The target was a flavodoxin from Treponema, or possibly one domain of it: MKKLILTLLVGGLLMTGAFAKTAFVYFSATGTTERMAKNAAHAMEADIFEIQPVQKYTKADLNWRNKKSRATVECNDPENRPAIANKIDISDYDTIVLCYPIWWGRAPKIVCTFVENQNWSGKKLGTLCTSGSSGLGKRL

The starting binder was a nanobody (VHH): QVQLQESGGGLVQAGGSLRLSCAASGNILSALFMGWYRQAPGKEREFVAAIFSGGSTNYADSVKGRFTISRDNAKNTVYLQMNSLKPEDTAVYYCASFSGDYWGQGTQVTVSS

The predicted pose of the binder on its target:
């Protein structure tokens, strides 16, 4: 069960620590994704980086029952790109595993900010998502 | 759940063109991005091109200037226009969605000299 991450690294990743340099890059609002990403990176002896928002998410921001909450407004705006406070240099890594909670059936827009500002040539991209554990749910 | 179906592969002479299509069903709007990967015989699957939810694009260096990824949201379809094809472009091309780690079955592209 400690190898759950290998099952969740769908997207064609072949983890050969001796041949590929891997980084985990995560965004976590409540700590659930952080714990999972850190456990996975440790198991694979991979480097790990946090996506740090310029404006941290508060409990009020994460209230999915409020249609005006920051997380809900961000998810409903296709062009929203929350700013990232820290620089994450992935230039030396062959494989990137993005770790994030699922918000309203989608990636949080801050993950879009990160992904869209990178050069993916020569890199493999995998994902590790947490669903329902962040406290945000989709109601139709 | 998302289902992806590639089409448009085939045999083409070097210097020729092909347009690949990836028709998506299900809830594709949740995708972080849509993209194309390829796998040549005996090699690992490699990144080709991506189109992100905001419309920006990213390309592998080996295909920049020759390949163009585009998206038609009304048709829920992603395209890969491949021009100036070379024998080294021969591979199975996979369409992928990376918010839920969905992959198509692949379409064969064969470029003969």
């Amino acid at each position: 069960m400690k190898k759950l991450i290998l099952t969740l690294l769908v997207g064609g990743l072949l983890m050969t620590g001796a041949f590929a340099k891997t980084a985990f890059v995560y965004f976590s609002a409540t700590g659930t994704t952080e714990r999972m990403a850190k456990n996975a990176a440790h198991a694979m002896e991979a480097d790990i980086f946090e996506i740090q928002p310029v404006q941290k998410y508060t409990k009020a921001d994460l209230n999915w029952r409020n249609k005006k909450s920051r997380a809900t407004v961000e998810c409903n705006d296709p062009e929203n790109r929350p700013a990232i406070a820290n620089k994450i240099d992935i230039s030396d890594y062959d494989t990137i595993v993005l770790c994030y909670p699922i918000w309203w059936g989608r990636a949080p827009k801050i993950v879009c900010t990160f992904v869209e500002n990178q050069n993916w040539s020569g890199k493999k991209l995998g994902t590790l998502c947490t669903s329902g554990s962040s406290g945000l749910g989709k109601r139709l | 759940q998302v289902q992806l179906q590639e089409s448009g592969g085939g045999l083409v002479q070097a210097g020729g063109s092909l347009r690949l299509s990836c028709a998506a069903s299900g809830n594709i709007l949740s995708a972080l991005f849509m993209g194309w990967y390829r796998q040549a015989p005996g090699k690992e699957r490699e990144f080709v091109a991506a189109i992100f939810s905001g419309g920006s694009t990213n390309y592998a260096d080996s295909v920049k200037g020759r390949f163009t990824i585009s998206r038609d949201n009304a048709k829920n379809t992603v395209y890969l226009q491949m021009n100036s094809l070379k024998p080294e472009d021969t591979a199975v091309y996979y369409c992928a969605s990376f918010s839920g780690d969905y992959w198509g079955q692949g379409t064969q592209v064969t470029v003969s000299s």

Residues are numbered sequentially along each chain, not by an antibody scheme. The site centred on a target helix carrying Val111, Cys112, Val115 and Glu116, the following loop around Trp120, and a strand from Lys124 to Thr127. The binder's CDR1 laid Leu32 against the helix and Phe33 against the strand, CDR2 met the helix and loop, and CDR3 reached the target's Tyr100 and Thr127. From the framework, Phe47 rested on the target's Trp120 and Glu44 formed a salt bridge with its Lys124.

All structures and binding changes described here were computed predictions, untested by experiment. Each design was made from the baseline, the best sequence so far, and compared with it.

## Design 1: S53G

The CDR2 mutation S53G was expected to reduce affinity. The binder's Ser53 had formed a hydrogen bond with the target's Arg81, and with glycine there the complex could not be modelled reliably. Losing the hydroxyl, loosening the loop, or both may have been responsible.

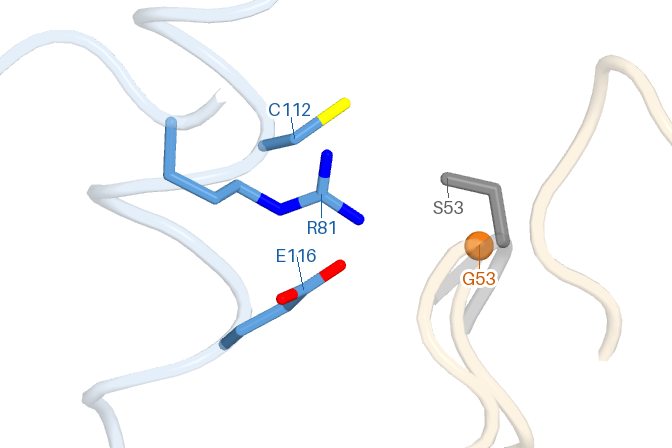
S53G, laid onto the earlier pose near target Arg81, Cys112 and Glu116, with the old side chain in gray, the new in orange and the target's residues in blue. Only one of the repeated predictions is pictured each time, with dashes for its possible hydrogen bonds; the text counts only contacts that most of the models share.

## Design 2: S53P

Proline at the same position, S53P, left predicted affinity about the same. The binder took a different pose, in which Pro53 grazed the target's Trp120 and made no bond to Arg81. The result therefore said little about how proline fitted the original pose, and the starting sequence remained the baseline.

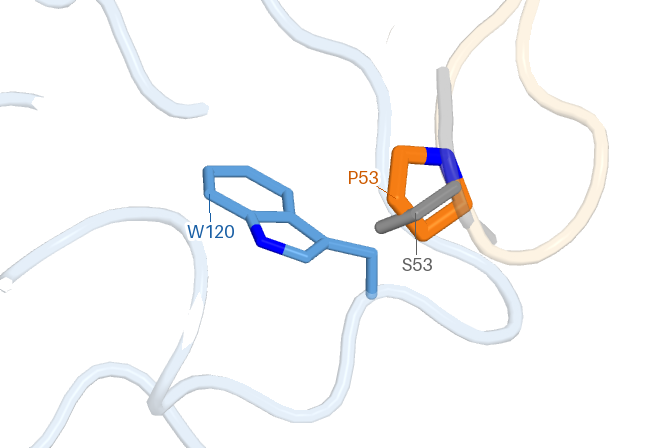
S53P beside target Trp120, with the old binder laid onto the new pose.

## Design 3: F33A and F98Q

Together, F33A in CDR1 and F98Q in CDR3 were expected to reduce affinity. Phe33 had rested against the target's Leu125, while the backbone of Phe98 had hydrogen-bonded to the target's Tyr100. The double mutant found no dependable pose. Removing two aromatic rings probably cost hydrophobic contact, but neither mutation was tested alone.

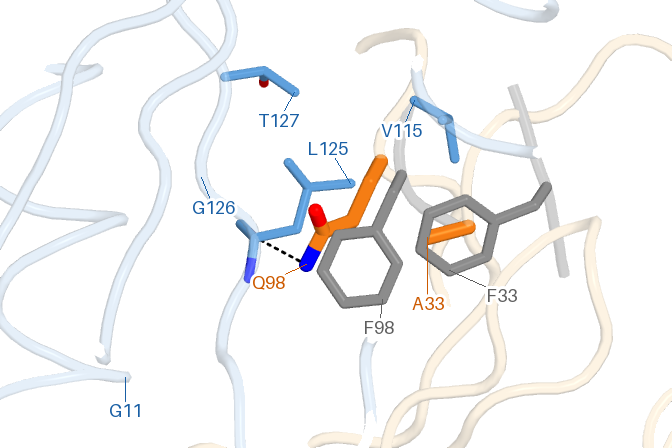
F33A and F98Q, with target Val115, Leu125, Gly126 and Thr127.

## Design 4: G100Y

G100Y, in CDR3, was expected to enhance affinity and entered the baseline. The binder's Gly100 had made no consistent contact, whereas the tyrosine lightly touched the target's Ile102 and Gly105. It may have covered extra surface or restrained a flexible loop. The contacts explained the gain only partly, because hydrogen bonds from binder Asn58 to the target's Gln118 backbone and from binder Asp101 to its Thr127 were lost.

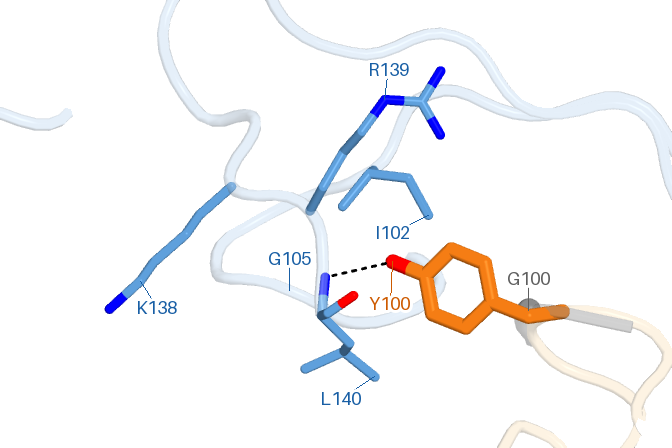
G100Y, with target Ile102, Gly105 and Lys138 to Leu140.

## Design 5: S53P

On the baseline carrying G100Y, S53P was expected to reduce affinity greatly. Ser53 had been in light contact with the target's Arg81, Cys112 and Glu116, and the proline variant could not be placed with confidence. Proline restricts the backbone and cannot donate a hydrogen bond, and this time no alternative pose appeared to compensate. A mutation's effect can depend on the sequence around it.

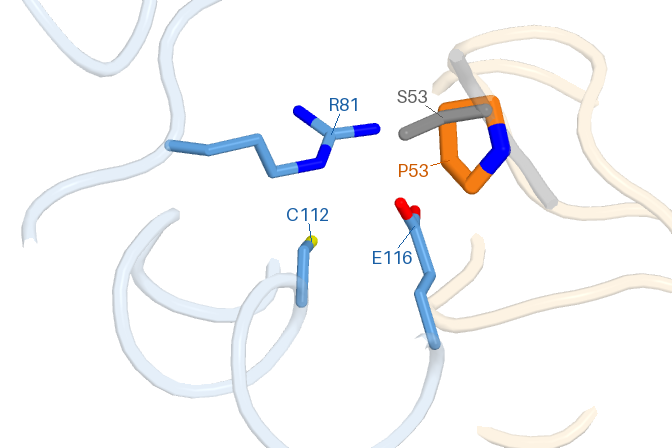
S53P, with target Arg81, Cys112 and Glu116.

## Design 6: F52L

A large reduction in affinity was predicted for F52L in CDR2. The Phe52 ring had lain against the target's Val115, Glu116 and Trp120, and no reliable pose emerged with leucine. Leucine is hydrophobic too, but it is smaller and branched, so the junction of helix and loop may need a broad, flat side chain.

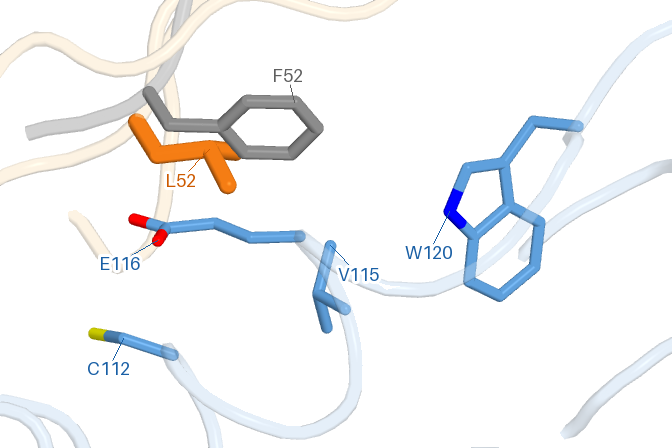
F52L, with target Cys112, Val115, Glu116 and Trp120.

## Design 7: S53I

S53I was expected to reduce affinity sharply. Where serine had brushed the target's Arg81, Cys112 and Glu116, isoleucine left the binder's position uncertain. A bulky nonpolar group was probably a poor match for a spot flanked by charged side chains.

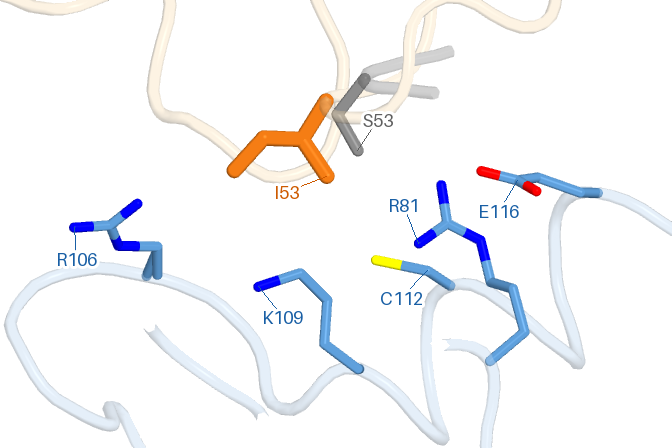
S53I, with target Arg81, Arg106, Lys109, Cys112 and Glu116.

## Design 8: F52Y and N58M

The CDR2 pair F52Y and N58M was expected to reduce affinity greatly. Phe52 had covered the target's Val115, Glu116 and Trp120, while Asn58 had sat against its Asn119 and Trp120 and hydrogen-bonded to the Trp120 backbone. The variant gave no trustworthy pose. Tyrosine adds a hydroxyl that needs room, and methionine lacks asparagine's amide, so either could have done the damage.

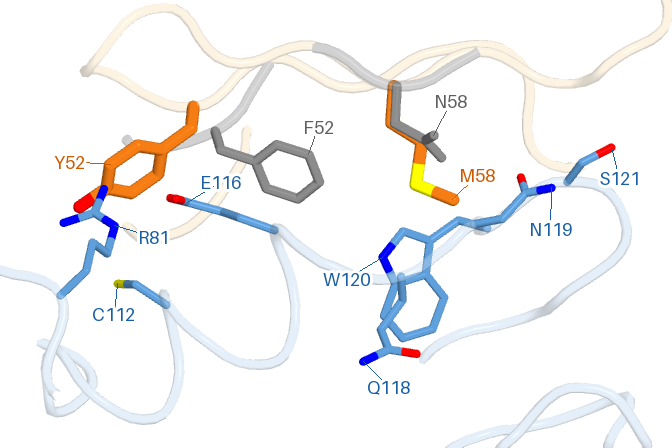
F52Y and N58M, laid onto the earlier pose near target Glu116, Asn119 and Trp120.

## Design 9: S56T

Predicted affinity was reduced by S56T, which added a methyl group in CDR2. Serine and threonine both made only glancing contact with the target's Glu116, although the binder's pose shifted. The local contacts did not explain the loss.

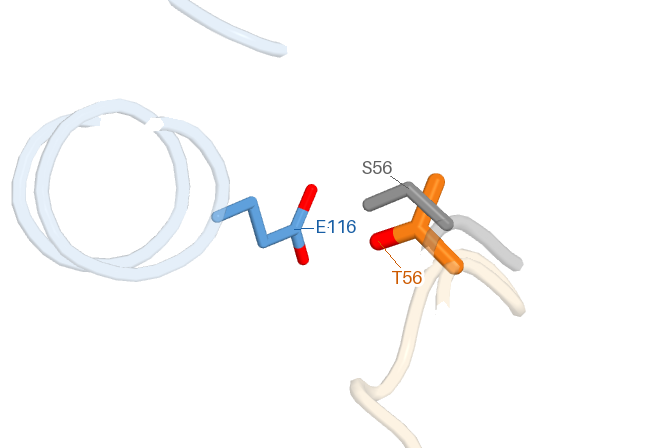
S56T beside target Glu116.

## Design 10: G54S

G54S, also in CDR2, was expected to enhance affinity. Gly54 had only skimmed the target's Arg81 and Glu116, but serine formed a hydrogen bond with Glu116. A small hydroxyl is a good partner for a carboxylate, which plausibly accounted for the gain. Elsewhere, the binder's Asp101 recovered its bond to the target's Thr127. The baseline now carried G54S and G100Y.

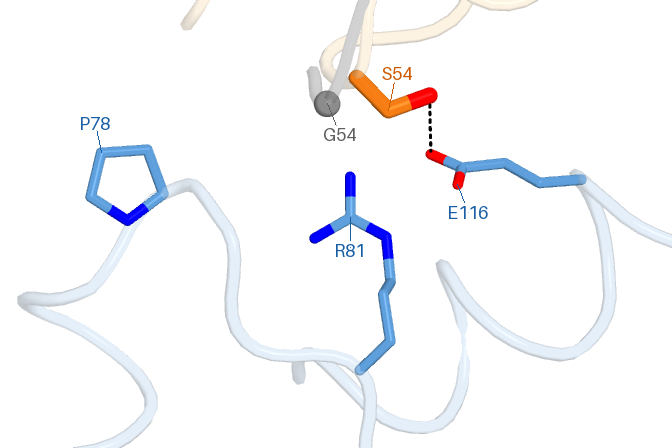
G54S, with target Pro78, Arg81 and Glu116.

## Design 11: F52L

Repeated on this baseline, F52L was again expected to reduce affinity greatly. Phe52 had pressed against the target's Val115 and Glu116, and the leucine variant had no well-defined pose. The nearby Ser54 apparently could not make up for the missing ring.

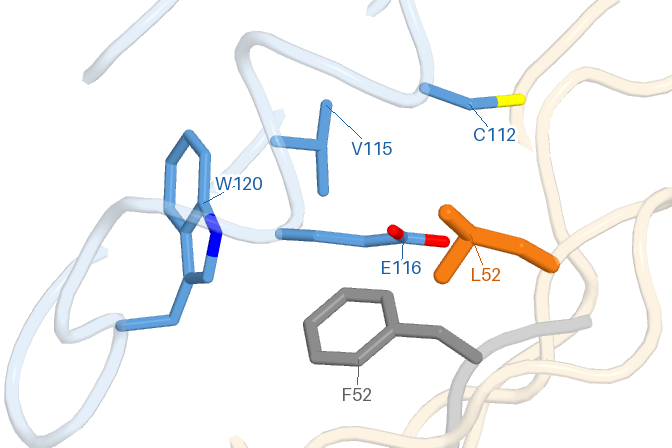
F52L, with target Cys112, Val115, Glu116 and Trp120.

## Design 12: S53I

Placed next to Ser54, S53I brought a large predicted reduction in affinity. In this baseline Ser53 hydrogen-bonded to the target's Arg81, whereas Ile53 merely brushed Arg81, Cys112 and Glu116. The mutation seemed to give up a polar bond for very little packing.

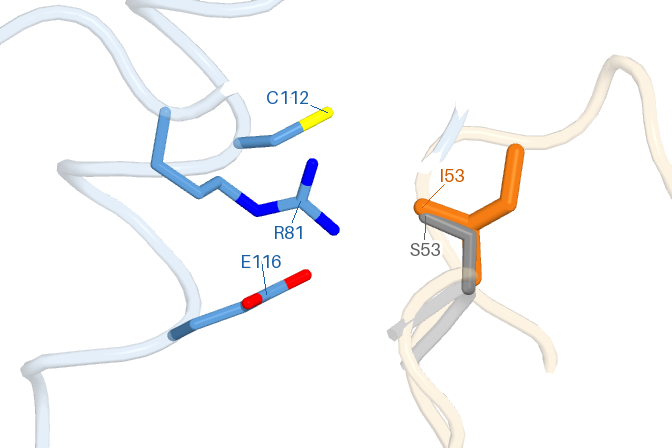
S53I, with target Arg81, Cys112 and Glu116.

## Design 13: F52T

F52T was expected to reduce affinity severely. Threonine is small and polar, unlike the ring that had covered the target's Val115 and Glu116, and the complex could not be modelled confidently. Taken with the leucine results, this suggested that position 52 depended on the size and shape of phenylalanine.

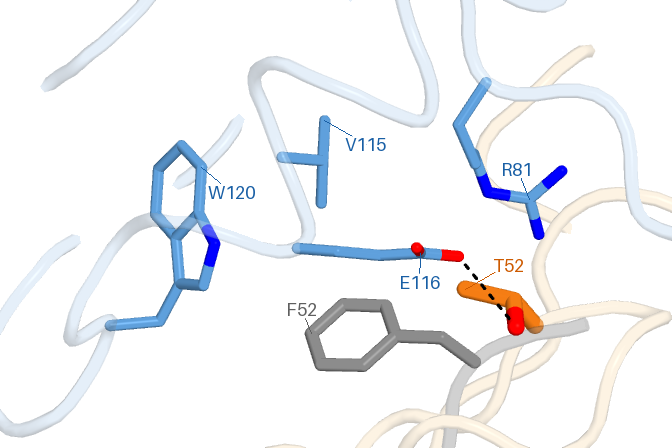
F52T, with target Arg81, Val115, Glu116 and Trp120.

## Design 14: S99E

In CDR3, S99E was expected to reduce affinity greatly. Ser99 had lightly touched the target's Tyr100, Thr127 and Cys129. Glutamate gained a hydrogen bond to the backbone of the target's Ala107, but the binder's Asp101 lost its bond to Thr127. Accommodating a long, charged side chain may have disturbed the loop at a cost the new bond could not repay.

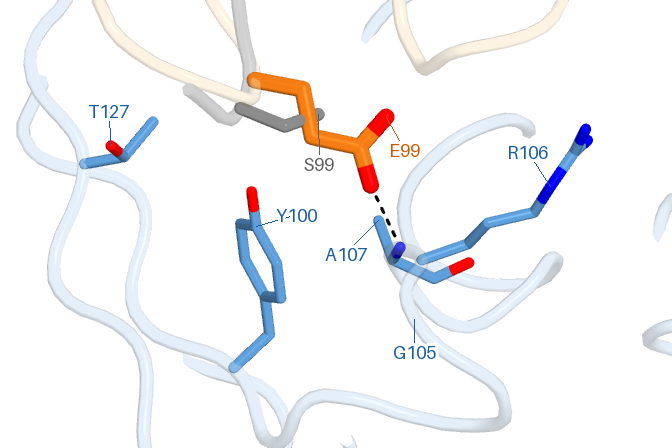
S99E, with target Tyr100, Gly105, Arg106, Ala107 and Thr127.

## Design 15: S30N and S99G

Combining S30N in CDR1 with S99G in CDR3 was expected to enhance affinity, and both joined the baseline. Asn30 packed against the target's Arg106, which Ser30 had by then only grazed. Gly99 kept serine's light contacts with the target's Tyr100, Thr127 and Cys129. Elsewhere, the binder's Tyr37 gained a hydrogen bond to the target's Lys123 backbone, and Phe52 again rested on its Trp120.

Asparagine's longer reach may have helped, and glycine may have let CDR3 settle more easily, but their contributions could not be separated.

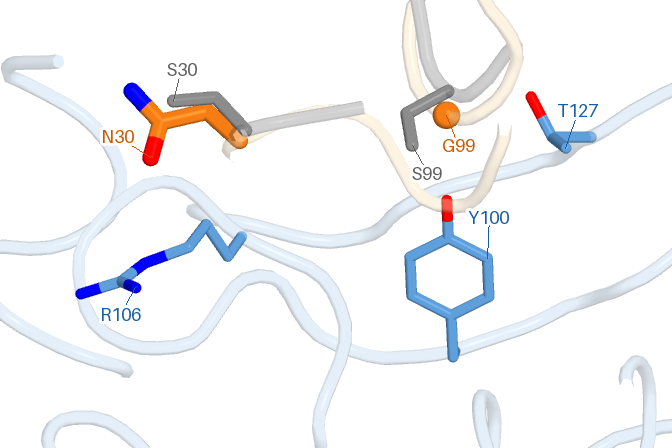
S30N and S99G, with target Tyr100, Arg106 and Thr127.

## Design 16: D101E

The CDR3 mutation D101E was expected to leave affinity essentially unchanged and was not kept. Asp101 had bonded to both the backbone and side chain of the target's Thr127, while the longer glutamate kept only the side-chain bond. The binder's Asn30 gained a hydrogen bond to target Arg106, and Leu32 gained packing against target Tyr100 and Ala107. However, Tyr37 lost its bond to target Lys123 and Phe52 its packing on Trp120, so the changes seemed to cancel.

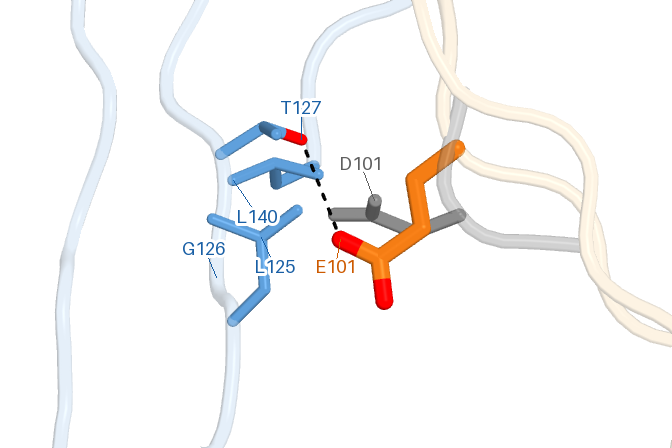
D101E, with target Leu125, Gly126, Thr127 and Leu140.

## Design 17: F98L and Y100M

F98L and Y100M, both in CDR3, were together expected to reduce affinity greatly. Leu98 kept phenylalanine's contact with the target's Leu125 and also reached its Leu9 and Thr127. The binder's Tyr100, however, had been hydrogen-bonding to the target's Gly105 backbone, and methionine made no lasting contact. The bond from binder Tyr37 to target Lys123 also disappeared. These contacts pointed to the loss of tyrosine as the likelier cause, though no design isolated it.

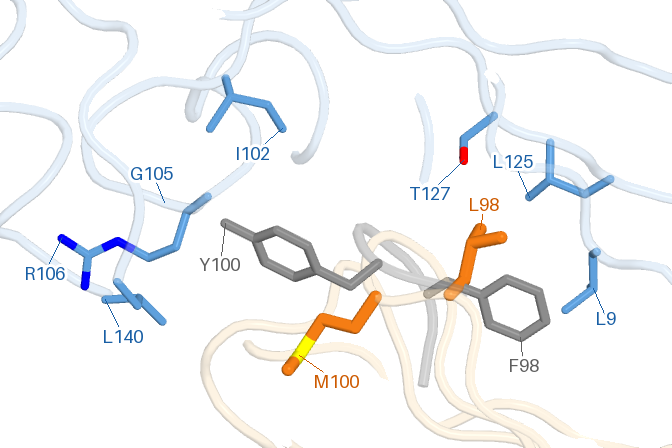
F98L and Y100M, with target Leu9, Ile102, Gly105, Leu125 and Thr127.

## What the predictions favored

The best sequence was design 15, which carried S30N, G54S, S99G and G100Y: QVQLQESGGGLVQAGGSLRLSCAASGNILNALFMGWYRQAPGKEREFVAAIFSSGSTNYADSVKGRFTISRDNAKNTVYLQMNSLKPEDTAVYYCASFGYDYWGQGTQVTVSS

Its interface was modelled with confidence, and its mutations together were expected to enhance affinity greatly over the starting nanobody.

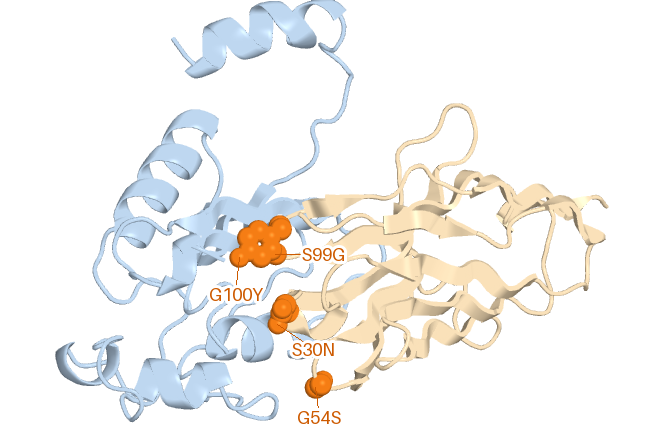
The whole final complex, with the target in pale blue, the binder in pale orange and the side chains that differ from the start as orange spheres.

The predictions favored a hydrophobic core over the target's Val115, Trp120 and Leu125, supplied by the binder's Leu32, Phe33, Phe47, Phe52 and Phe98. The evidence was clearest for phenylalanine at position 52, while the roles of Leu32 and Phe47 were inferred from contacts alone.

Around that core they favored well-placed polar groups. In CDR2, small serines at 53 and 54 paired with the target's Arg81 and Glu116, and Asn58 bonded to its Asn119 and Trp120. In CDR3, tyrosine at 100 reached the target's Gly105 backbone, and either acidic residue at 101 bonded to its Thr127. Asparagine at 30 and glycine at 99 were favored as a pair. The framework's Tyr37, Glu44 and Asp61, never mutated, added polar links to the target's Lys123, Lys124 and Ser121.

The predictions argued against shrinking Phe52, replacing Ser53 with glycine or isoleucine (or proline, once G100Y was present), and placing threonine at 56 or glutamate at 99. They also disfavored the pairs F33A with F98Q, F52Y with N58M, and F98L with Y100M. Overall, they favored keeping the binder's aromatic rings against this target and adding hydrogen-bonding side chains at positions that had made little contact.